Substitutions in a minibinder against PqqD

The target was the bacterial pyrroloquinoline quinone biosynthesis peptide chaperone PqqD.

Target sequence: MEISPVPNDGAAADPAATPRPTPPAVPPSGHPALSRHVRMRFDRTRERYVLLGPESVIVLNPTGADILGLCDGQRTVSDVAAELQGRYDRVVDDEVATFLARLVANRCVEIDDGP

Starting binder sequence: PSKKIIKKLYKFVKKAKNAKNKKELIKILYDFKKFLKKEGLSIKEPPEGEEEYRIGIPGLREPIEKLLDDVEEYKEIVVSFFKYIIREIKKQQ

Structure prediction before any mutation:
Amino acid sequence: MEISPVPNDGAAADPAATPRPTPPAVPPSGHPALSRHVRMRFDRTRERYVLLGPESVIVLNPTGADILGLCDGQRTVSDVAAELQGRYDRVVDDEVATFLARLVANRCVEIDDGP
Amino acid sequence: PSKKIIKKLYKFVKKAKNAKNKKELIKILYDFKKFLKKEGLSIKEPPEGEEEYRIGIPGLREPIEKLLDDVEEYKEIVVSFFKYIIREIKKQQ
């Protein structure tokens, strides 16, 4: 099982276009959860989990679905990474953090800094 | 934003709660975004979420109704979104 790398998509971007902002880093001690305006559902047509927002759909690969399935607001980002390290038999801390940072930027995940 | 504007934003929450079908919810969502733009209250647009997976074409507003048939569930999503946006707007002030 593989956490997908961040694509370095060299697609022909307009040279005058503003570069994409880099998402803020997520704290390892934060408690991620899906935002209340987002639902995670299995889409049989795509054979993938999707995130349903008010106007948009994000298609998850299997690793993204695994990460979000652990985002219960009780586990920290570190807890999520540790559990997946056990499942995947490899260190995944940076991949989990990067994935969650992108979903925070897309308003799909909220991170509570609780104690 | 003024208390008058915040009160108007909460009227959109009430409208969404009272909507009877998905078509009404879609229109209420459009009107909410239009109101935010008119008042200069739009929050920073998120980056496109395509880094680890592919979503459809950016800006494409395909009807979510094919994936979400339950009107009450869609209503909850829209209401929660409005409350989230109002909270974020209040933080910017």
């Amino acid at each position: 099982m593989e956490i997908s790398p961040v694509p370095n998509d060299g697609a022909a971007a307009d040279p005058a276009a503003t570069p994409r902002p880099t998402p803020p880093a997520v704290p390892p001690s934060g408690h991620p959860a899906l935002s209340r305006h987002v639902r995670m559902r299995f889409d049989r047509t795509r054979e993938r989990y999707v995130l349903l927002g008010p106007e948009s759909v994000i298609v998850l690969n299997p690793t993204g679905a695994d990460i979000l399935g652990l985002c219960d607001g009780q586990r920290t980002v570190s807890d999520v990474a540790a559990e997946l390290q056990g499942r995947y038999d490899r260190v995944v801390d940076d991949e989990v953090a990067t994935f969650l940072a992108r979903l925070v930027a897309n308003r799909c995940v909220e991170i509570d800094d609780g104690p | 934003p003024s208390k008058k504007i915040i009160k108007k934003l909460y009227k959109f929450v009430k409208k969404a709660k009272n909507a009877k079908n998905k078509k009404e919810l879609i229109k209420i969502l459009y009107d909410f975004k239009k109101f935010l733009k008119k008042e200069g209250l739009s929050i920073k647009e998120p980056p496109e979420g395509e880094e680890e997976y592919r979503i459809g074409i950016p800006g494409l507003r395909e009807p979510i109704e094919k994936l979400l048939d339950d009107v009450e569930e869609y209503k909850e999503i829209v209401v929660s979104f409005f409350k989230y946006i109002i909270r974020e707007i209040k933080k910017q002030q």

All structures were predicted, and each effect came from comparing modelled interfaces, so nothing here was measured.

1. Changing the binder's Glu51 to Arg and Tyr84 to Phe was predicted to be neutral, so the starting design remained the parent, the best design so far. Phe84 lay against the target's His37, Arg107 and Glu110 just as the tyrosine had, suggesting that the ring mattered more than its hydroxyl. Arg51, in a loop, only grazed the target's Asn106.

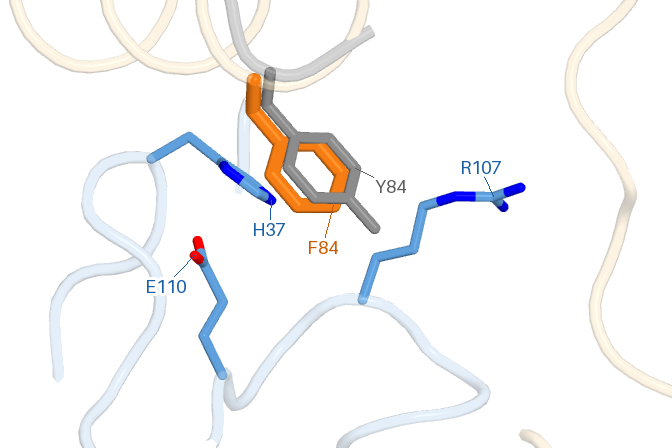
Tyr84 to Phe beside the target's His37, Arg107 and Glu110, with the old side chain gray, the new one orange and target residues blue. Only one of the repeated predictions is pictured each time, with dashes for its possible hydrogen bonds; the description keeps to bonds found in a majority of the models.

2. Lys44 to Pro, Glu52 to Asn and Ile77 to Met together raised the predicted affinity, and this candidate became the parent. On helix 4, Met77 kept the isoleucine's contacts with the target's His37 and Arg39 but exchanged Pro54 for Leu52 and Gly53, plausibly because an unbranched chain reaches farther. Pro44 lost a backbone hydrogen bond to the target's Arg107, and Asn52 made only glancing contacts. The pose also shifted, so no single substitution could be credited.

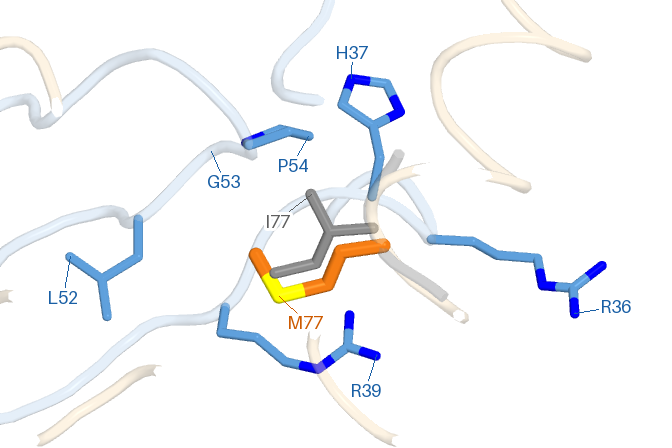
Ile77 to Met among the target's Arg36, His37, Arg39, Leu52, Gly53 and Pro54.

3. The calculation strongly disfavored Leu68 to Arg with Glu73 to Lys, and gave no reliable pose. In the parent, Glu73 formed salt bridges with the target's Arg39 and Arg41, while Leu68 rested on its Leu52. Either substitution could have been costly, since one put a positive charge by two arginines and the other put one by a hydrophobic side chain.

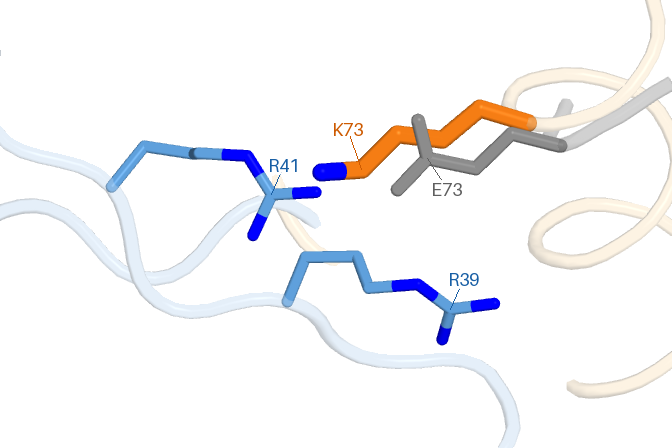
Glu73 to Lys, overlaid on the parent's pose, with the target's Arg39 and Arg41.

4. With Glu50 to Asp and Leu67 to Val, predicted affinity was lower. Neither acid at position 50 held a steady contact. Val67, on helix 3, still touched the target's Leu52, but the pose moved, perhaps to accommodate the shorter side chain.

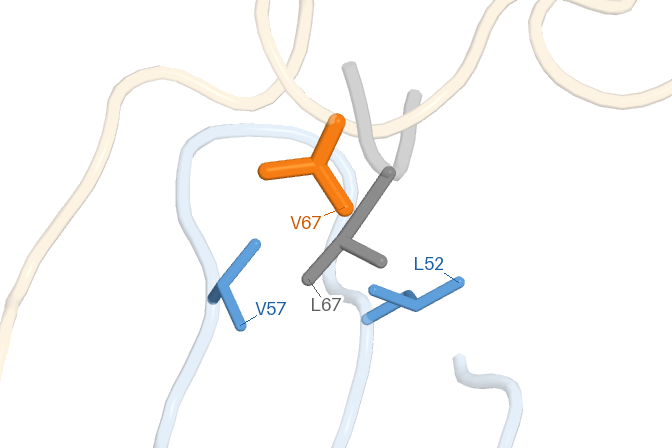
Leu67 to Val near the target's Leu52 and Val57, with the parent overlaid on the new pose.

5. Glu73 to Asp combined with Met77 to Leu was predicted to be highly deleterious, and the binder could not be placed with confidence. Both substitutions preserved chemical character while shortening reach. Aspartate may have fallen short of the target's Arg39 and Arg41, or leucine may have fitted poorly between its His37 and Leu52.

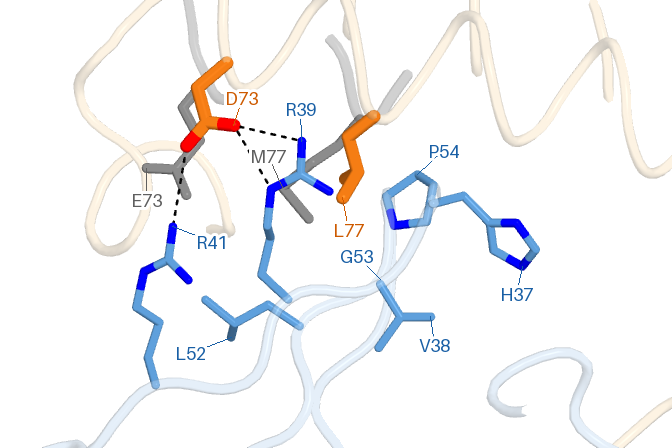
Met77 to Leu and Glu73 to Asp, with the target's His37, Arg39, Arg41 and Leu52.

6. The candidate carrying Pro63 to Val and Tyr74 to Trp scored below the parent. Val63 reached the target's Val57, where proline had made no lasting contact, and the binder's Lys66 gained a hydrogen bond to the target's Thr45. However, Tyr74 had both packed against the target's Pro54 and hydrogen-bonded to its backbone, whereas tryptophan hardly touched it. That loss may have outweighed the gains.

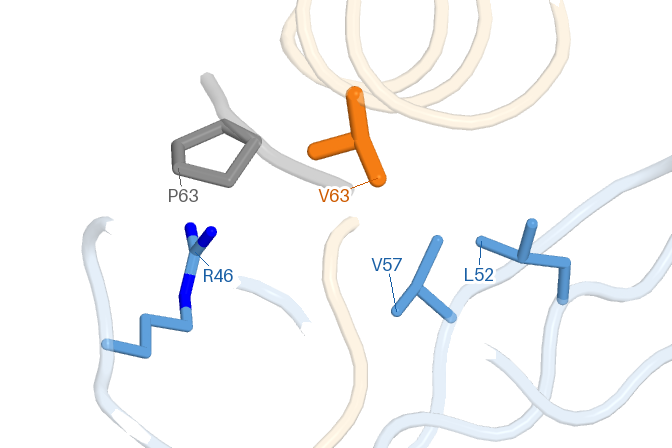
Pro63 to Val near the target's Arg46, Leu52 and Val57, with the parent overlaid on the new pose.

7. Ile55 to Phe with Met77 to Leu gave a much lower predicted affinity. The loop residue Ile55 had packed against the target's Glu55 and shared a main-chain hydrogen bond with it; phenylalanine kept neither contact in the shifted pose. Leu77 retained the target's His37 and Arg39 but lost Leu52 and Gly53, consistent with a need for methionine's length.

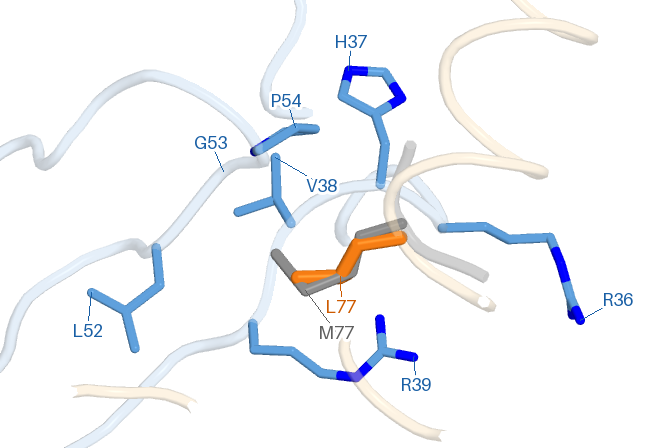
Met77 to Leu among the target's His37, Arg39, Leu52 and Gly53.

8. Leu67 to Gln together with Glu73 to Tyr was strongly disfavored, leaving no trustworthy model of the complex. The pair made a hydrophobic contact with the target's Leu52 polar and removed the charge facing its Arg39 and Arg41. Their separate costs could not be resolved.

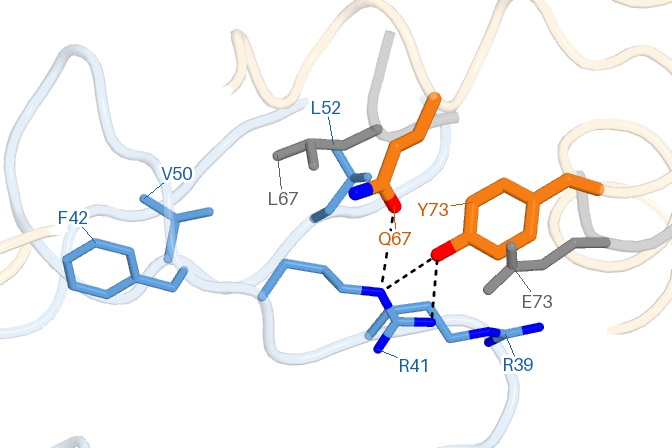
Leu67 to Gln and Glu73 to Tyr, with the target's Arg39, Arg41 and Leu52.

9. Leu29 to Val and Pro63 to Leu were predicted to be beneficial, and both were carried forward in a new parent. Val29, on helix 2, kept the contacts with the target's Pro54 and Glu55. Leu63 added packing against the target's Asp43 and Val57, and as the pose adjusted, the binder's Lys66 formed a salt bridge with Asp43 and a hydrogen bond to Thr45. Closer engagement of helix 3 presumably compensated for helix 4 losing its contacts with the target's Glu110.

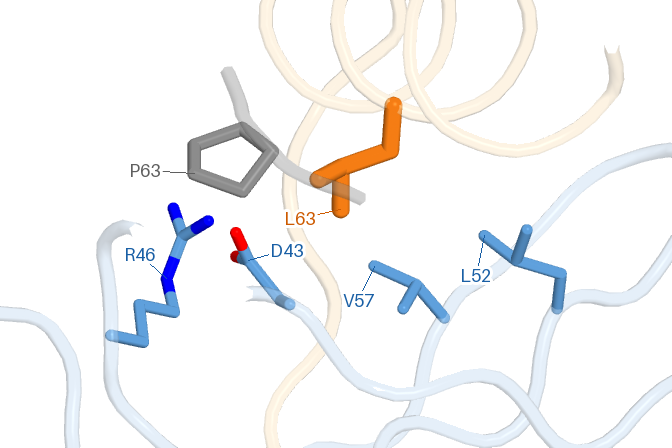
Pro63 to Leu near the target's Asp43, Arg46, Leu52 and Val57, with the previous parent overlaid on the new pose.

10. The combination of Gly49 to Asp, Ile55 to Leu and Leu68 to Ala was predicted to be harmful. Asp49 gained a salt bridge with the target's Arg102. Leu55 kept the isoleucine's packing on the target's Arg46 and Val57, and added Val59 and a main-chain hydrogen bond to Val57. Ala68, though, was barely within reach of the target's Leu52, making that lost hydrophobic cover the likeliest cost.

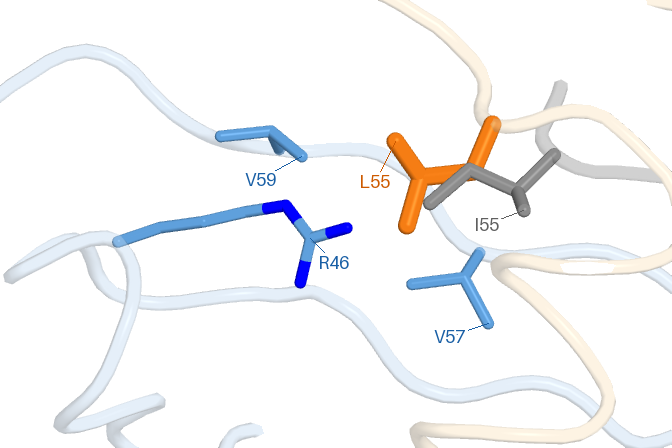
Ile55 to Leu beside the target's Arg46, Val57 and Val59.

11. Predicted affinity fell with Glu50 to Arg, Arg54 to Lys and Ile64 to Phe. Position 50 remained disengaged, and Phe64 gained packing on the target's Leu52 and Pro54. Lys54 did not reproduce the arginine's salt bridge with the target's Glu55 or its contact with Ser56, and the bridge from the binder's Lys66 to Asp43 also disappeared. The added aromatic bulk apparently did not make up for these losses.

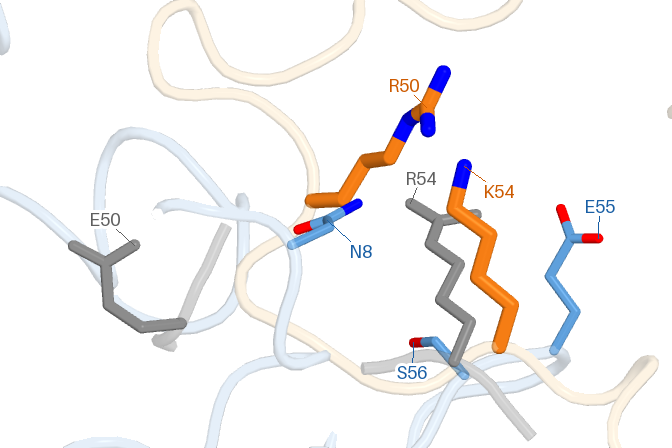
Glu50 to Arg and Arg54 to Lys, with the target's Asn8, Glu55 and Ser56 and the parent overlaid on the new pose.

12. A candidate with Gly49 to Met, Leu60 to Val and Glu73 to Met scored below the parent. Met49 found the target's Arg102 and Leu103, and Val60 added the target's Val57 to existing contacts with Glu55 and Ser56. Met73 lay against the target's Arg39 but could not form glutamate's two salt bridges, which was probably the penalty. A pose survived here, so the glutamate was not indispensable for docking in the model.

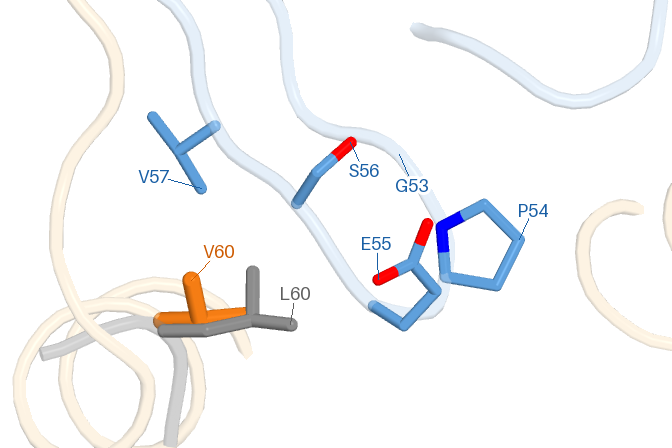
Leu60 to Val alongside the target's Glu55, Ser56 and Val57.

13. Pro47 to Gln, Glu50 to Leu and Ile55 to Tyr were together predicted to be harmless but no improvement, and the parent was kept. Gln47 made a backbone hydrogen bond to the target's Asn106, and the previously unengaged position 50 now packed against its Arg102, Leu103 and Asn106. Tyr55 gave up the contacts with the target's Arg46 and Val57, so gains and losses may have cancelled.

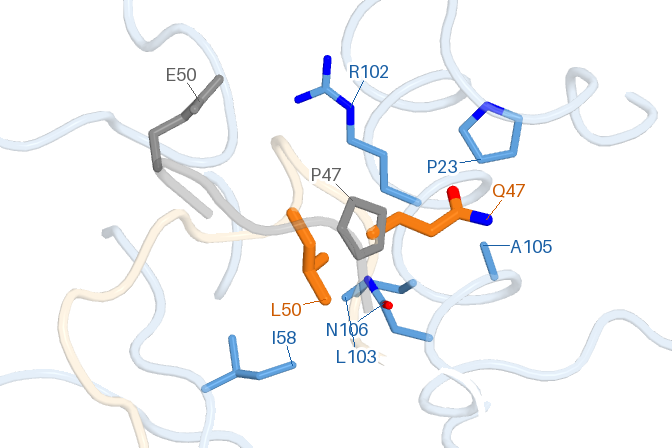
Glu50 to Leu and Pro47 to Gln near the target's Arg102, Leu103 and Asn106, with the parent overlaid on the new pose.

14. Ile55 to Asn with Phe81 to Ala was disfavored by the calculation. The polar Asn55 held no steady contact. On helix 4, Phe81 had spanned the target's His37, Pro54 and Glu55, whereas alanine touched only His37. The pose shifted and the binder's Tyr84 also left His37, suggesting that the lost bulk had helped seat the helix.

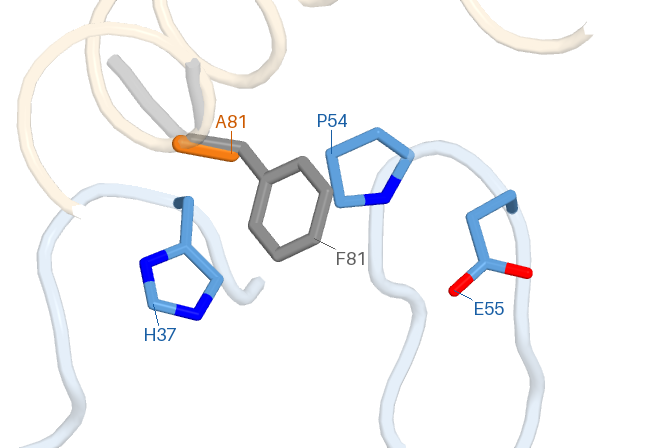
Phe81 to Ala with the target's His37, Pro54 and Glu55.

15. Glu50 to Phe paired with Met77 to Ile scored far below the parent. Phe50 gained packing on the target's Ile58, Arg102 and Leu103, while Ile77 traded the target's Leu52 for Pro54. This again pointed toward methionine at 77, but the starting design had docked with isoleucine there, and the contacts did not explain so large a drop.

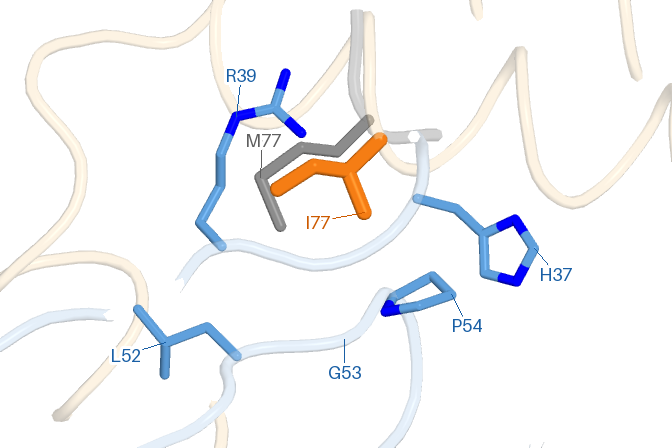
Met77 to Ile among the target's His37, Arg39, Leu52, Gly53 and Pro54.

16. Pro47 to Phe and Ser80 to Asn were predicted to be helpful, and this candidate replaced the parent. Pro47 had only brushed the target's Arg20. Phe47 packed against its Ile58, Arg102, Leu103 and Asn106, with a backbone hydrogen bond to Asn106, and a large ring suits that mix of aliphatic surfaces. Asn80 touched the target's Arg36 and His37 as serine had, so the phenylalanine was the more likely source of the gain. The binder's Glu45 came close to the target's like-charged Glu55 without erasing the benefit.

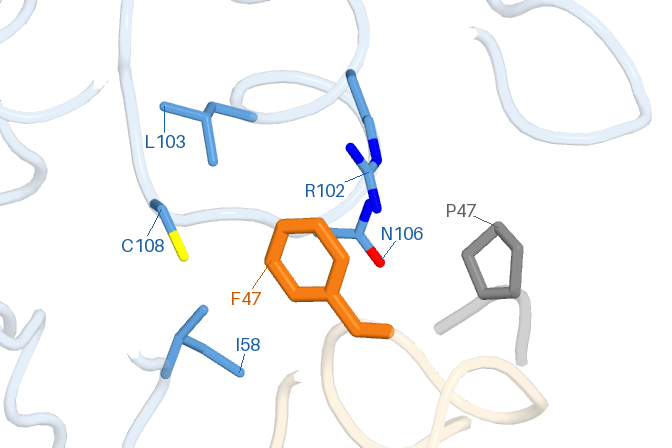
Pro47 to Phe among the target's Ile58, Arg102, Leu103 and Asn106, with the previous parent overlaid on the new pose.

17. Tyr30 to Met with Glu48 to Asp was predicted to be severely deleterious, and no dependable pose emerged. Neither original residue had steadily touched the target, so contacts offered no explanation. An effect on the binder's own fold, or on the loop carrying Phe47, was possible.

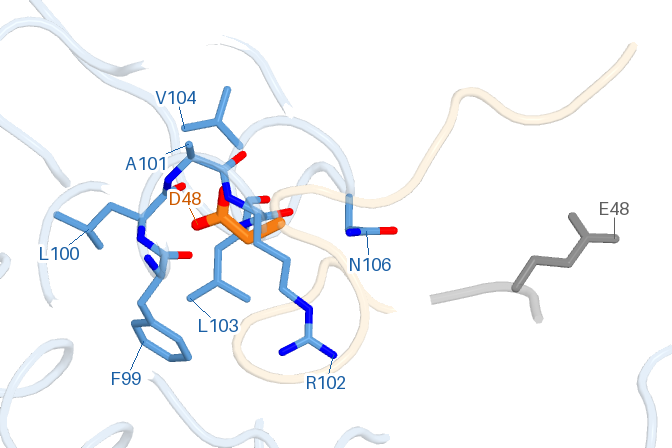
Glu48 to Asp, overlaid on the parent's pose, near the target's Arg102, Leu103 and Asn106.

Candidate 16 was the best overall, with a confidently modelled interface and a predicted affinity far above that of the starting design. It carried Leu29 to Val, Lys44 to Pro, Pro47 to Phe, Glu52 to Asn, Pro63 to Leu, Ile77 to Met and Ser80 to Asn.

Final binder sequence: PSKKIIKKLYKFVKKAKNAKNKKELIKIVYDFKKFLKKEGLSIPEPFEGEENYRIGIPGLRELIEKLLDDVEEYKEMVVNFFKYIIREIKKQQ

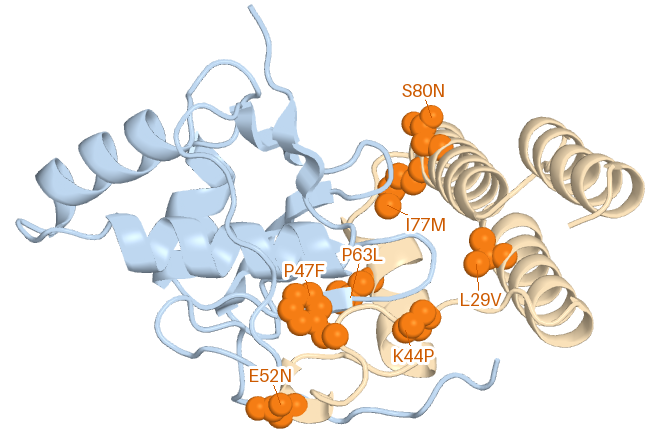
The final complex, with the target pale blue, the binder pale orange and side chains that differ from the start as orange spheres.

Although substitutions were always tested in combination, the predictions favored a consistent arrangement. On binder helix 4, they favored glutamate at 73 facing the target's Arg39 and Arg41, methionine at 77 reaching from His37 to Leu52, tyrosine at 74 bonding to the Pro54 backbone, and aromatic rings at 81 and 84 against His37. In and beside helix 3, they favored leucines at 63, 67 and 68, covering the target's Val57, Arg41, Asp43 and Leu52, with Lys66 paired to Asp43. In the long binder loop, they favored an aliphatic residue at 55 against the target's Val57 and phenylalanine at 47 on the patch formed by Ile58, Arg102, Leu103 and Asn106.

The calculation disfavored candidates that shortened, neutralized or reversed the acid at binder position 73, put a branched residue back at 77, or trimmed the hydrophobic side chains at 67, 68 or 81. New contacts elsewhere did not rescue such candidates, and even residues with no steady target contact were not always safe to change.